The target was the aldehyde-activating protein from Alphaproteobacteria.

Target sequence: MQDMKHGKLGGCRCGQVRFQAKPPVLLTMACHCKGCQRMTASAFSLSEMYAGANFELLSGNPVQGGMKASPVHYVCPECSSWVYTKVSSTIGDFINVRATMFDAPDQSPPFLETCTAEKLDWVEIGAPHAYEKFPPHEKFSGLIQEFMARST

Starting nanobody (VHH), numbered sequentially along the chain: QVQLQESGGGLVQPGGSLRLSCAASGFTLRDYSMSWVRQAPGEGREWVSGIEAGSDFADYADSVKGRFTIARDNVKNTLYLLMDSLKSDDTAVYYCAKFTMLTVNDILVVAMSWGQGTQVTVSS

Predicted starting complex, target first:
């Protein structure tokens, strides 16, 4: 287990972008949307959500990738690894770290699936919560509470 | 200091009822989202029910819907879980949990803190 004072370490494929993310993890998610499929060249994206202050770049200069829109996706300019996404909200910033960019990825399955209406038919994740699009805004706090209760 | 003190647990027969209480001190209970979480022997923690800060919106795990009711008494600064139609599967230590999701000086703080728990045993 990582030290509570020190975050989990990770980085892009080529090692130029390095980061740490400090607990707590707020949610773990698989997103099935077409955008995530295209950005990962895979069936879905995997992420761990953190409050913005819990995420720290240690080296490298990631640049905006994907669509020029909110939320803002950050990629390594050298190897094109999608490393994290910044999501701005009225209560502050969240950082969705791509789960497989951690040096020691969490082996637990994701807690939440989003955009299952766009899921490849053969994919079966079985997360305890799944939404055809996104959770309604009012459900977000409760999902975080449930996840944090299970993991702390 | 923030403190949560659960009480009201005990031994009850299947089909019985209990009311759990969580007395809060060091903070105003209505200002925070609050929940009940349980842990059966040898198992992970399971979120049972929650009530949102500043509102009457409550939600429940599927396993307890229709049997449990979460309630908040703002005068006594106390959270309740009213449990009806208890089953052996409800046997667990029940914890009151405080959820913090606030912005302080432009920094988002997210945390969860717990009481000591109260044992509920459903046995014939």
């Amino acid at each position: 287990m990582q030290d509570m004072k020190h975050g989990k370490l990770g980085g892009c494929r080529c090692g130029q972008v390095r980061f740490q993310a400090k607990p707590p993890v707020l949610l773990t998610m698989a997103c099935h949307c077409k955008g995530c499929q295209r950005m990962t060249a895979s069936a879905f994206s995997l992420s761990e959500m953190y409050a913005g202050a819990n995420f720290e770049l240690l080296s490298g200069n990631p640049v905006q990738g994907g669509m020029k829109a909110s939320p803002v996706h950050y990629v390594c300019p050298e190897c094109s690894s999608w490393v994290y996404t910044k999501v701005s909200s009225t209560i502050g910033d969240f950082i969705n770290v791509r789960a497989t960019m951690f040096d020691a990825p969490d082996q637990s399955p994701p807690f939440l699936e989003t955009c299952t209406a766009e899921k490849l038919d053969w994919v079966e994740i079985g997360a305890p919560h799944a939404y055809e699009k996104f959770p309604p805004h009012e459900k977000f706090s409760g999902l975080i509470q449930e996840f944090m209760a299970r993991s702390t | 200091q923030v403190q949560l003190q659960e009480s009201g647990g005990g031994l009850v027969q299947p089909g019985g009822s209990l009311r759990l209480s969580c007395a809060a001190s060091g903070f105003t209970l209505r200002d925070y989202s609050m929940s009940w979480v349980r842990q059966a022997p040898g198992e992970g923690r399971e979120w049972v029910s929650g009530i949102e800060a500043g509102s009457d919106f409550a939600d429940y795990a599927d396993s307890v819907k229709g049997r449990f009711t979460i309630a908040r008494d703002n005068v006594k600064n106390t959270l309740y879980l009213l449990m009806d139609s208890l089953k052996s599967d409800d046997t667990a230590v029940y914890y009151c949990a405080k959820f913090t999701m606030l912005t302080v000086n432009d920094i988002l703080v997210v945390a969860m803190s717990w009481g000591q728990g109260t044992q509920v045993t459903v046995s014939s």

All structures and binding changes described here are computational predictions, not experimental observations.

## Variant 1: E52Q

The CDR2 substitution E52Q left predicted affinity about the same. E52 had only grazed target S141, G142 and Q145, whereas the neutral amide hydrogen-bonded to the backbone of target E138. That bond brought no evident advantage, and the starting design remained the current lead.

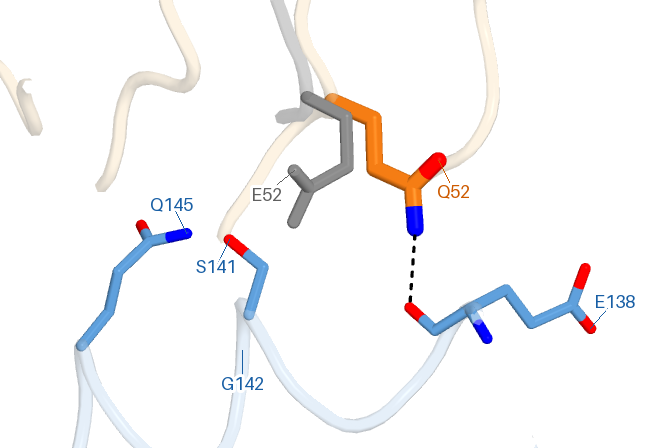
E52Q near target E138, S141, G142 and Q145, with the old side chain gray, the new one orange and target residues blue. These views use one predicted model apiece and draw its polar contacts as dashes; only those that persist from model to model count as bonds in the text.

## Variant 2: S35G and M101L

Pairing S35G in CDR1 with M101L in CDR3 gave a large predicted loss. S35 had lightly touched target Q145, while M101 lay against target I91 and S141. The variant could not be placed reliably on the target, and the two substitutions' effects could not be separated.

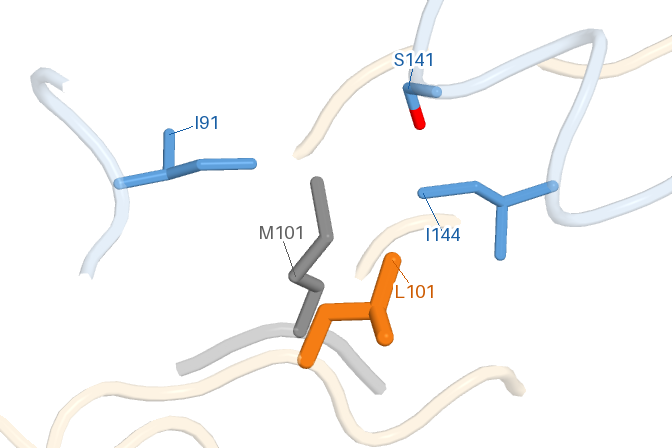
M101L with target I91, S141 and I144.

## Variant 3: L108Y

Computed binding fell sharply with L108Y in CDR3. Leucine had nestled against the hydrophobic target residues A51, I91 and F94. Tyrosine's larger, polar-tipped ring may have fitted poorly there, though no dependable bound model emerged to show it.

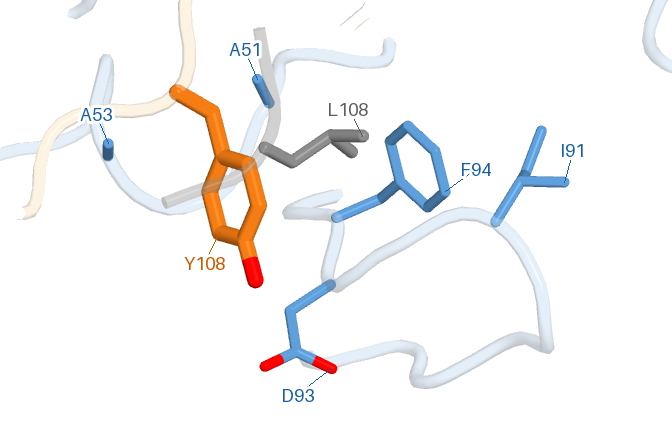
L108Y with target A51, A53, I91, D93 and F94.

## Variant 4: S33P and T103K

Predicted affinity increased with S33P in CDR1 and T103K in CDR3, and both were carried forward. Proline, like serine, only brushed target S141 and Q145. Lysine rested against target I91, replacing threonine's hydrogen bond to that residue's backbone.

Binder M101 also gained packing with target F94 and I144, and binder L108 with target G92. Closer seating of CDR3 may explain the gain, but neither substitution was tested alone.

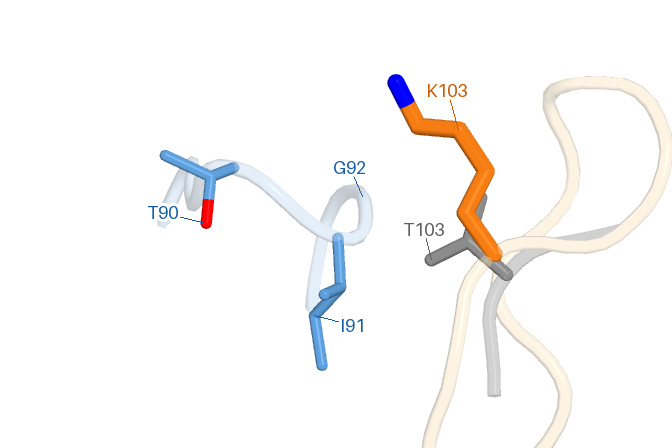
T103K with target T90, I91 and G92.

## Variant 5: F99N

F99N in CDR3 was predicted to impair binding severely. The phenyl ring had covered I144 and Q145 on a target helix. No trustworthy complex resulted, but a small polar amide would plausibly be a poor replacement for that nonpolar surface.

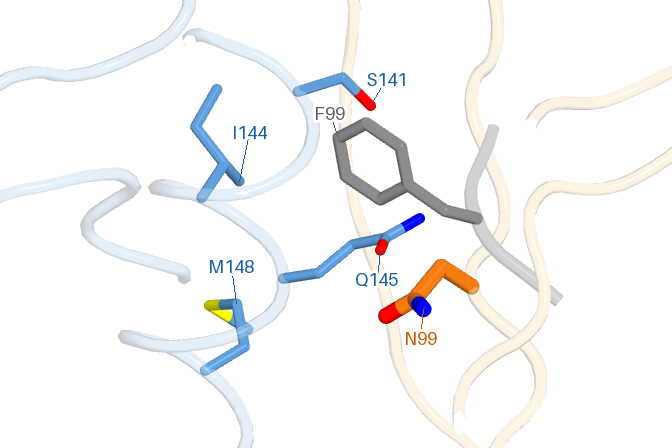
F99N with target S141, I144, Q145 and M148.

## Variant 6: D59Y and L102W

Combining D59Y in CDR2 with L102W in CDR3 greatly decreased predicted affinity. D59 had formed a salt bridge with target K139, while L102 scarcely reached target I91. Either the lost charge or the added bulk could have been responsible, and the variant's binding mode was unresolved.

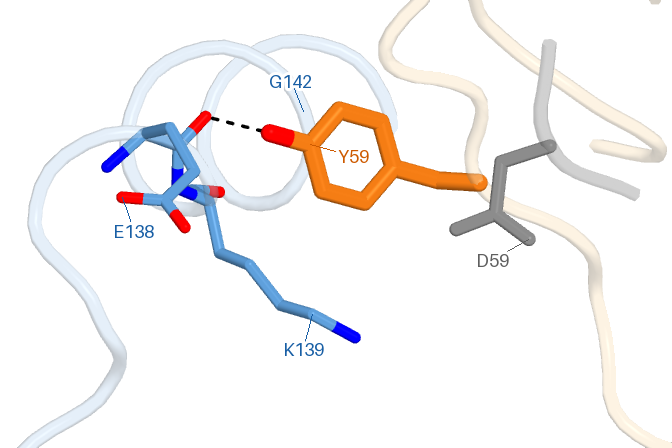
D59Y with target E138, K139 and G142.

## Variant 7: E52H

A large predicted loss followed E52H in CDR2. In the current lead, E52 made only glancing contact with target E138, too little to explain the result, and the variant had no reliable placement. Since glutamine had been tolerated earlier, histidine's ring shape seemed a likelier cause than loss of charge.

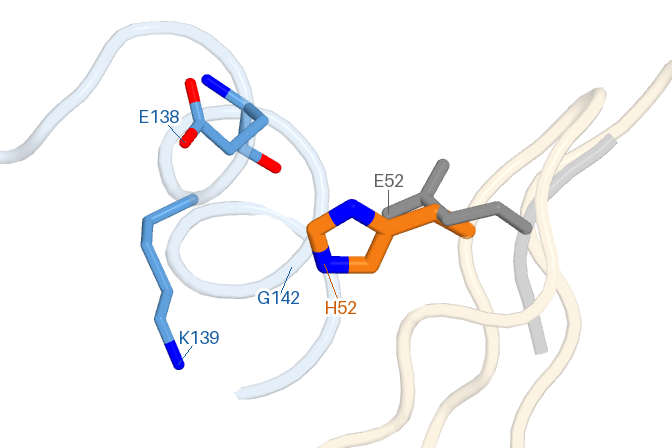
E52H with target E138, K139 and G142.

## Variant 8: F99L

Computed binding went up with F99L in CDR3, and this variant became the current lead. Leucine kept the contacts with target I144 and Q145 and added S141. Binder P33 now also pressed against target S141, while binder S35 and E52 hydrogen-bonded to target Q145 and S141, respectively.

Binder M101 lost its packing with target F94 and I144. A smaller but still hydrophobic residue at 99 may have let CDR1 and CDR2 settle against the helix, outweighing that cost.

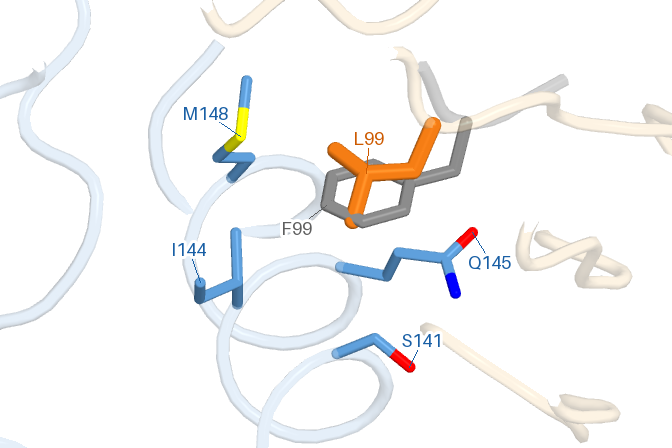
F99L with target S141, I144, Q145 and M148.

## Variant 9: S35R

With S35R in CDR1, predicted affinity decreased steeply. The substitution removed the hydroxyl that bonded to target Q145 and introduced a long, charged side chain. Crowding was plausible, though the bound arrangement was too uncertain to confirm it.

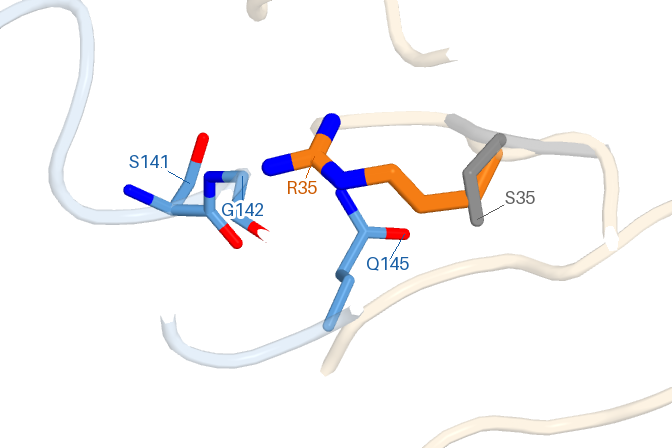
S35R laid onto the earlier design's pose, with target S141, G142 and Q145.

## Variant 10: L108V

L108V in CDR3 produced a large predicted loss. Leucine had contacted target A51, I91, G92, D93 and F94, with a main-chain hydrogen bond to target A53. Valine lost that bond and the D93 contact. Binder V110 also lost target A51, although binder M101 regained target I144. The shorter, beta-branched side chain may have shifted the loop.

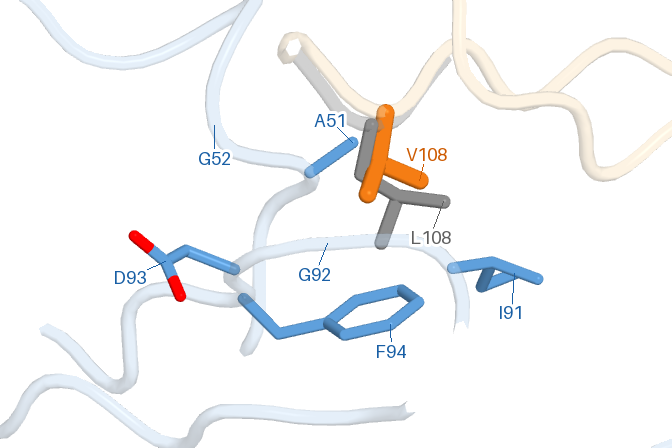
L108V with target A51, G52, I91, G92, D93 and F94.

## Variant 11: L108I

L108I sent computed binding far down. Isoleucine retained all of leucine's packing partners, and binder M101 regained target F94 and I144. However, the backbone bond to target A53 disappeared again, as did binder V110's contact with target A51. Together with valine, this suggested that branching next to the backbone disturbed the loop even when side-chain size was preserved.

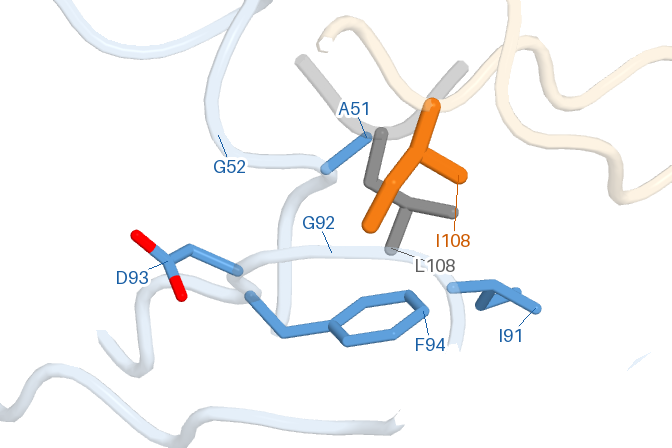
L108I with target A51, G52, I91, G92, D93 and F94.

## Variant 12: M112Y

M112Y in CDR3 was predicted to impair binding. Tyrosine kept methionine's packing against target Q145, M148 and A149 and added a hydrogen bond to the Q145 backbone. These contacts did not explain the loss; flexible methionine may simply have followed the helix surface more easily.

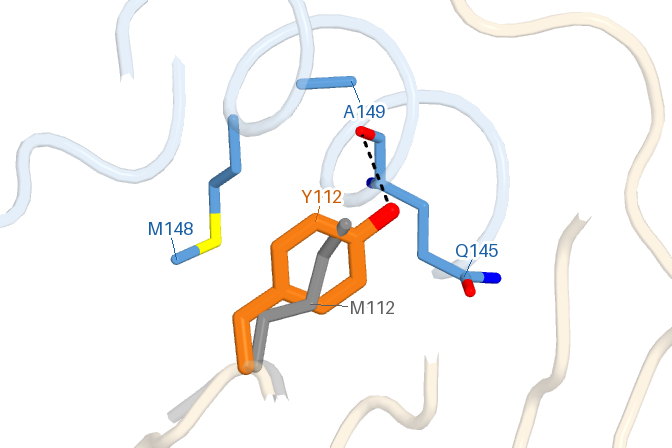
M112Y with target Q145, M148 and A149.

## Variant 13: S35G

On its own, S35G in CDR1 strongly decreased predicted affinity. Glycine could not supply serine's side-chain bond to target Q145, and no convincing complex was obtained. With both glycine and arginine disfavored, the position appeared to need a small hydrogen-bonding side chain.

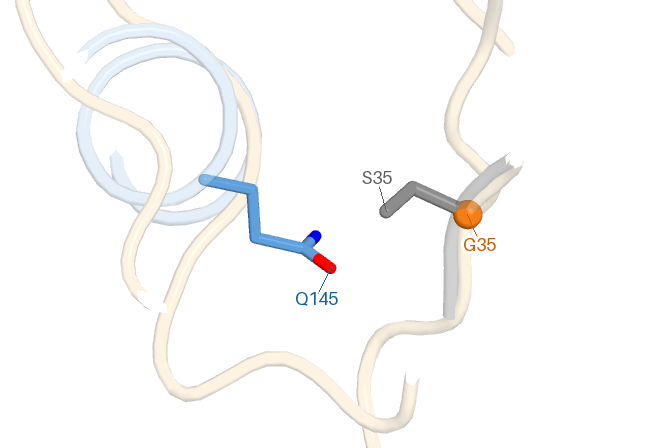
S35G laid onto the earlier design's pose, with target Q145.

## Variant 14: F57Y

Computed binding was essentially unchanged by F57Y in CDR2. Phenylalanine lay against target E138, and tyrosine reached both E138 and K139. The added hydroxyl seemed to offer little beyond the shared ring, and the current lead kept F57.

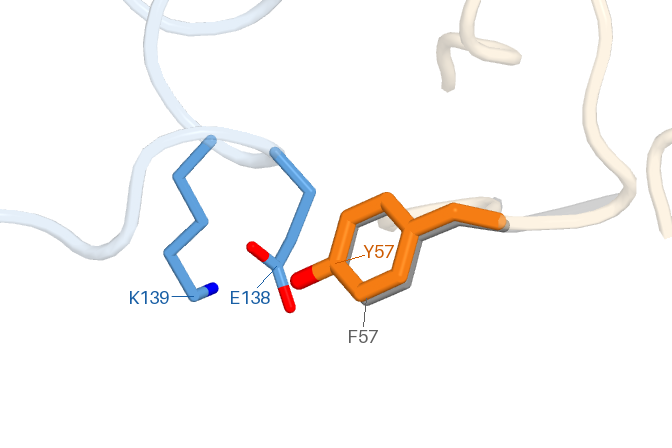
F57Y with target E138 and K139.

## Variant 15: K103S and L108G

The CDR3 pair K103S and L108G brought a large predicted loss. Serine preserved lysine's contact with target I91. Glycine gave up all of leucine's packing but made backbone hydrogen bonds with target G52, A53 and D93. Binder D106 added a backbone bond to target D93, and binder M101 and V110 gained contact with target F94.

These additions probably could not replace leucine's hydrophobic surface, although a contribution from K103S could not be excluded.

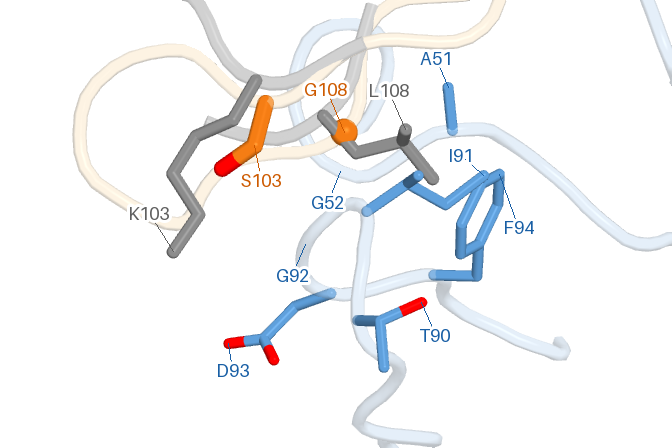
L108G and K103S with target A51, G52, T90, I91, G92, D93 and F94.

## Variant 16: L102F

L102F in CDR3 made no appreciable difference to predicted affinity and was not retained. Leucine had only skimmed target I91, and phenylalanine found no persistent partner, suggesting a peripheral position. Elsewhere, binder framework residue R45 gained packing against target A149.

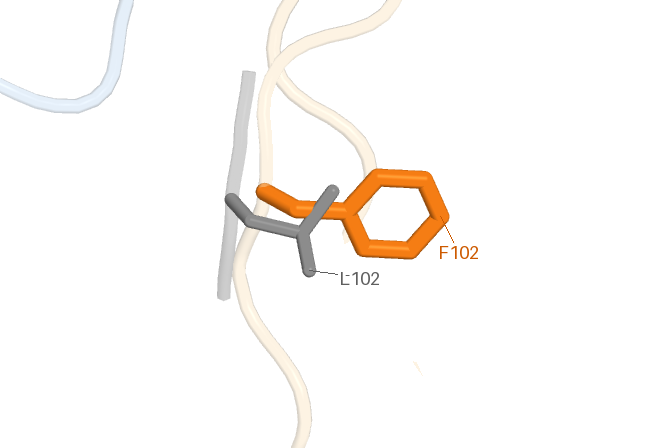
L102F, with no target residue close enough to be drawn.

## Variant 17: I107L

I107L in CDR3 yielded a predicted gain and was carried into the current lead. Isoleucine had contacted target G52 and A53, whereas leucine contacted only A53, so the contacts did not account for the improvement. Moving the branch away from the backbone may have eased the loop's conformation.

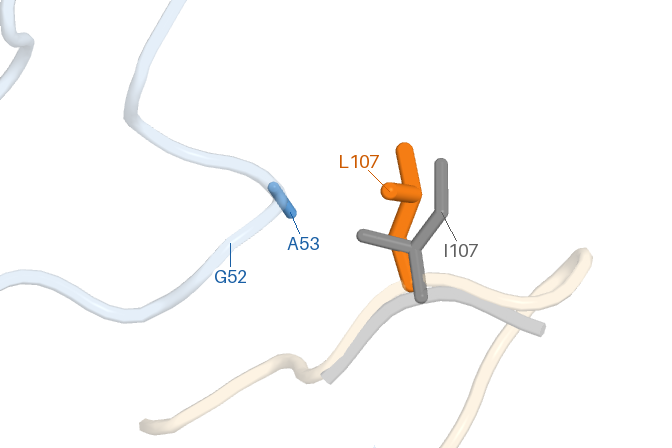
I107L with target G52 and A53.

## Variant 18: F57D

Computed binding went down with F57D in CDR2. In the current lead, the ring rested against target E138 and K139, while aspartate held no lasting contact. The loss probably reflected missing packing, perhaps compounded by repulsion from target E138.

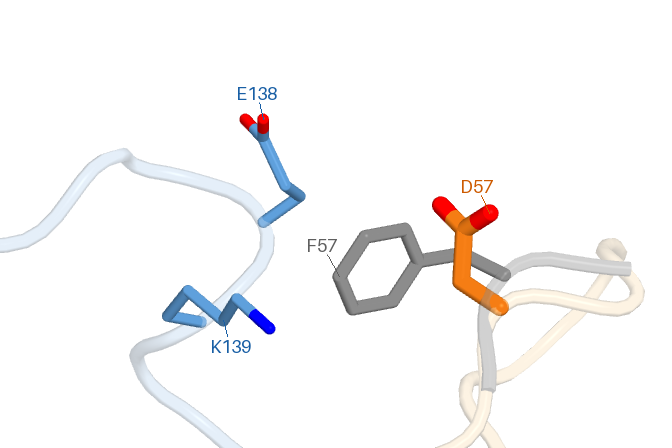
F57D with target E138 and K139.

## Final design

The best design was variant 17, carrying S33P, F99L, T103K and I107L. Its predicted affinity was far higher than that of the starting nanobody, and its interface was modelled with confidence.

Final sequence: QVQLQESGGGLVQPGGSLRLSCAASGFTLRDYPMSWVRQAPGEGREWVSGIEAGSDFADYADSVKGRFTIARDNVKNTLYLLMDSLKSDDTAVYYCAKLTMLKVNDLLVVAMSWGQGTQVTVSS

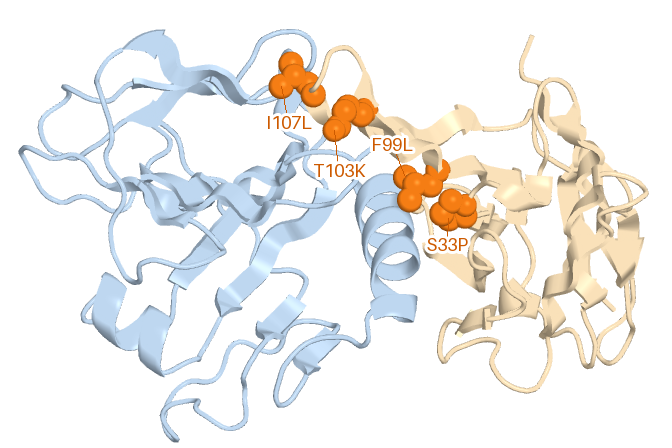
The final complex, with the target pale blue, the binder pale orange and side chains that differ from the start as orange spheres.

## What the target wants from a binder

The predictions favored hydrophobic CDR3 packing on the target patch around A51, I91 and F94. Binder L108 was preferred over every replacement tried, combining that packing with a backbone bond to target A53. Beside it, leucine was preferred to isoleucine at 107. Binder M101 and K103 covered target I91, and binder V110 spanned target L26, A51 and M148.

Along the target's helical stretch from E138 to R150, the predictions favored a compact hydrophobic leucine at binder position 99, a serine at 35 bonding to target Q145, methionine over tyrosine at 112, and an aromatic ring at 57. Binder P33 and E52 met target S141, and binder D59 paired with target K139, although positions 33 and 59 were never changed alone. Framework residues V37, R45, W47 and W114 extended the interface but were not varied.

The changes to avoid were tyrosine or beta-branched residues at binder position 108, asparagine at 99, glycine or arginine at 35, histidine at 52, aspartate at 57 and tyrosine at 112. Extra hydrogen bonds did not reliably raise computed binding, which appeared to depend more on side-chain shape and fit.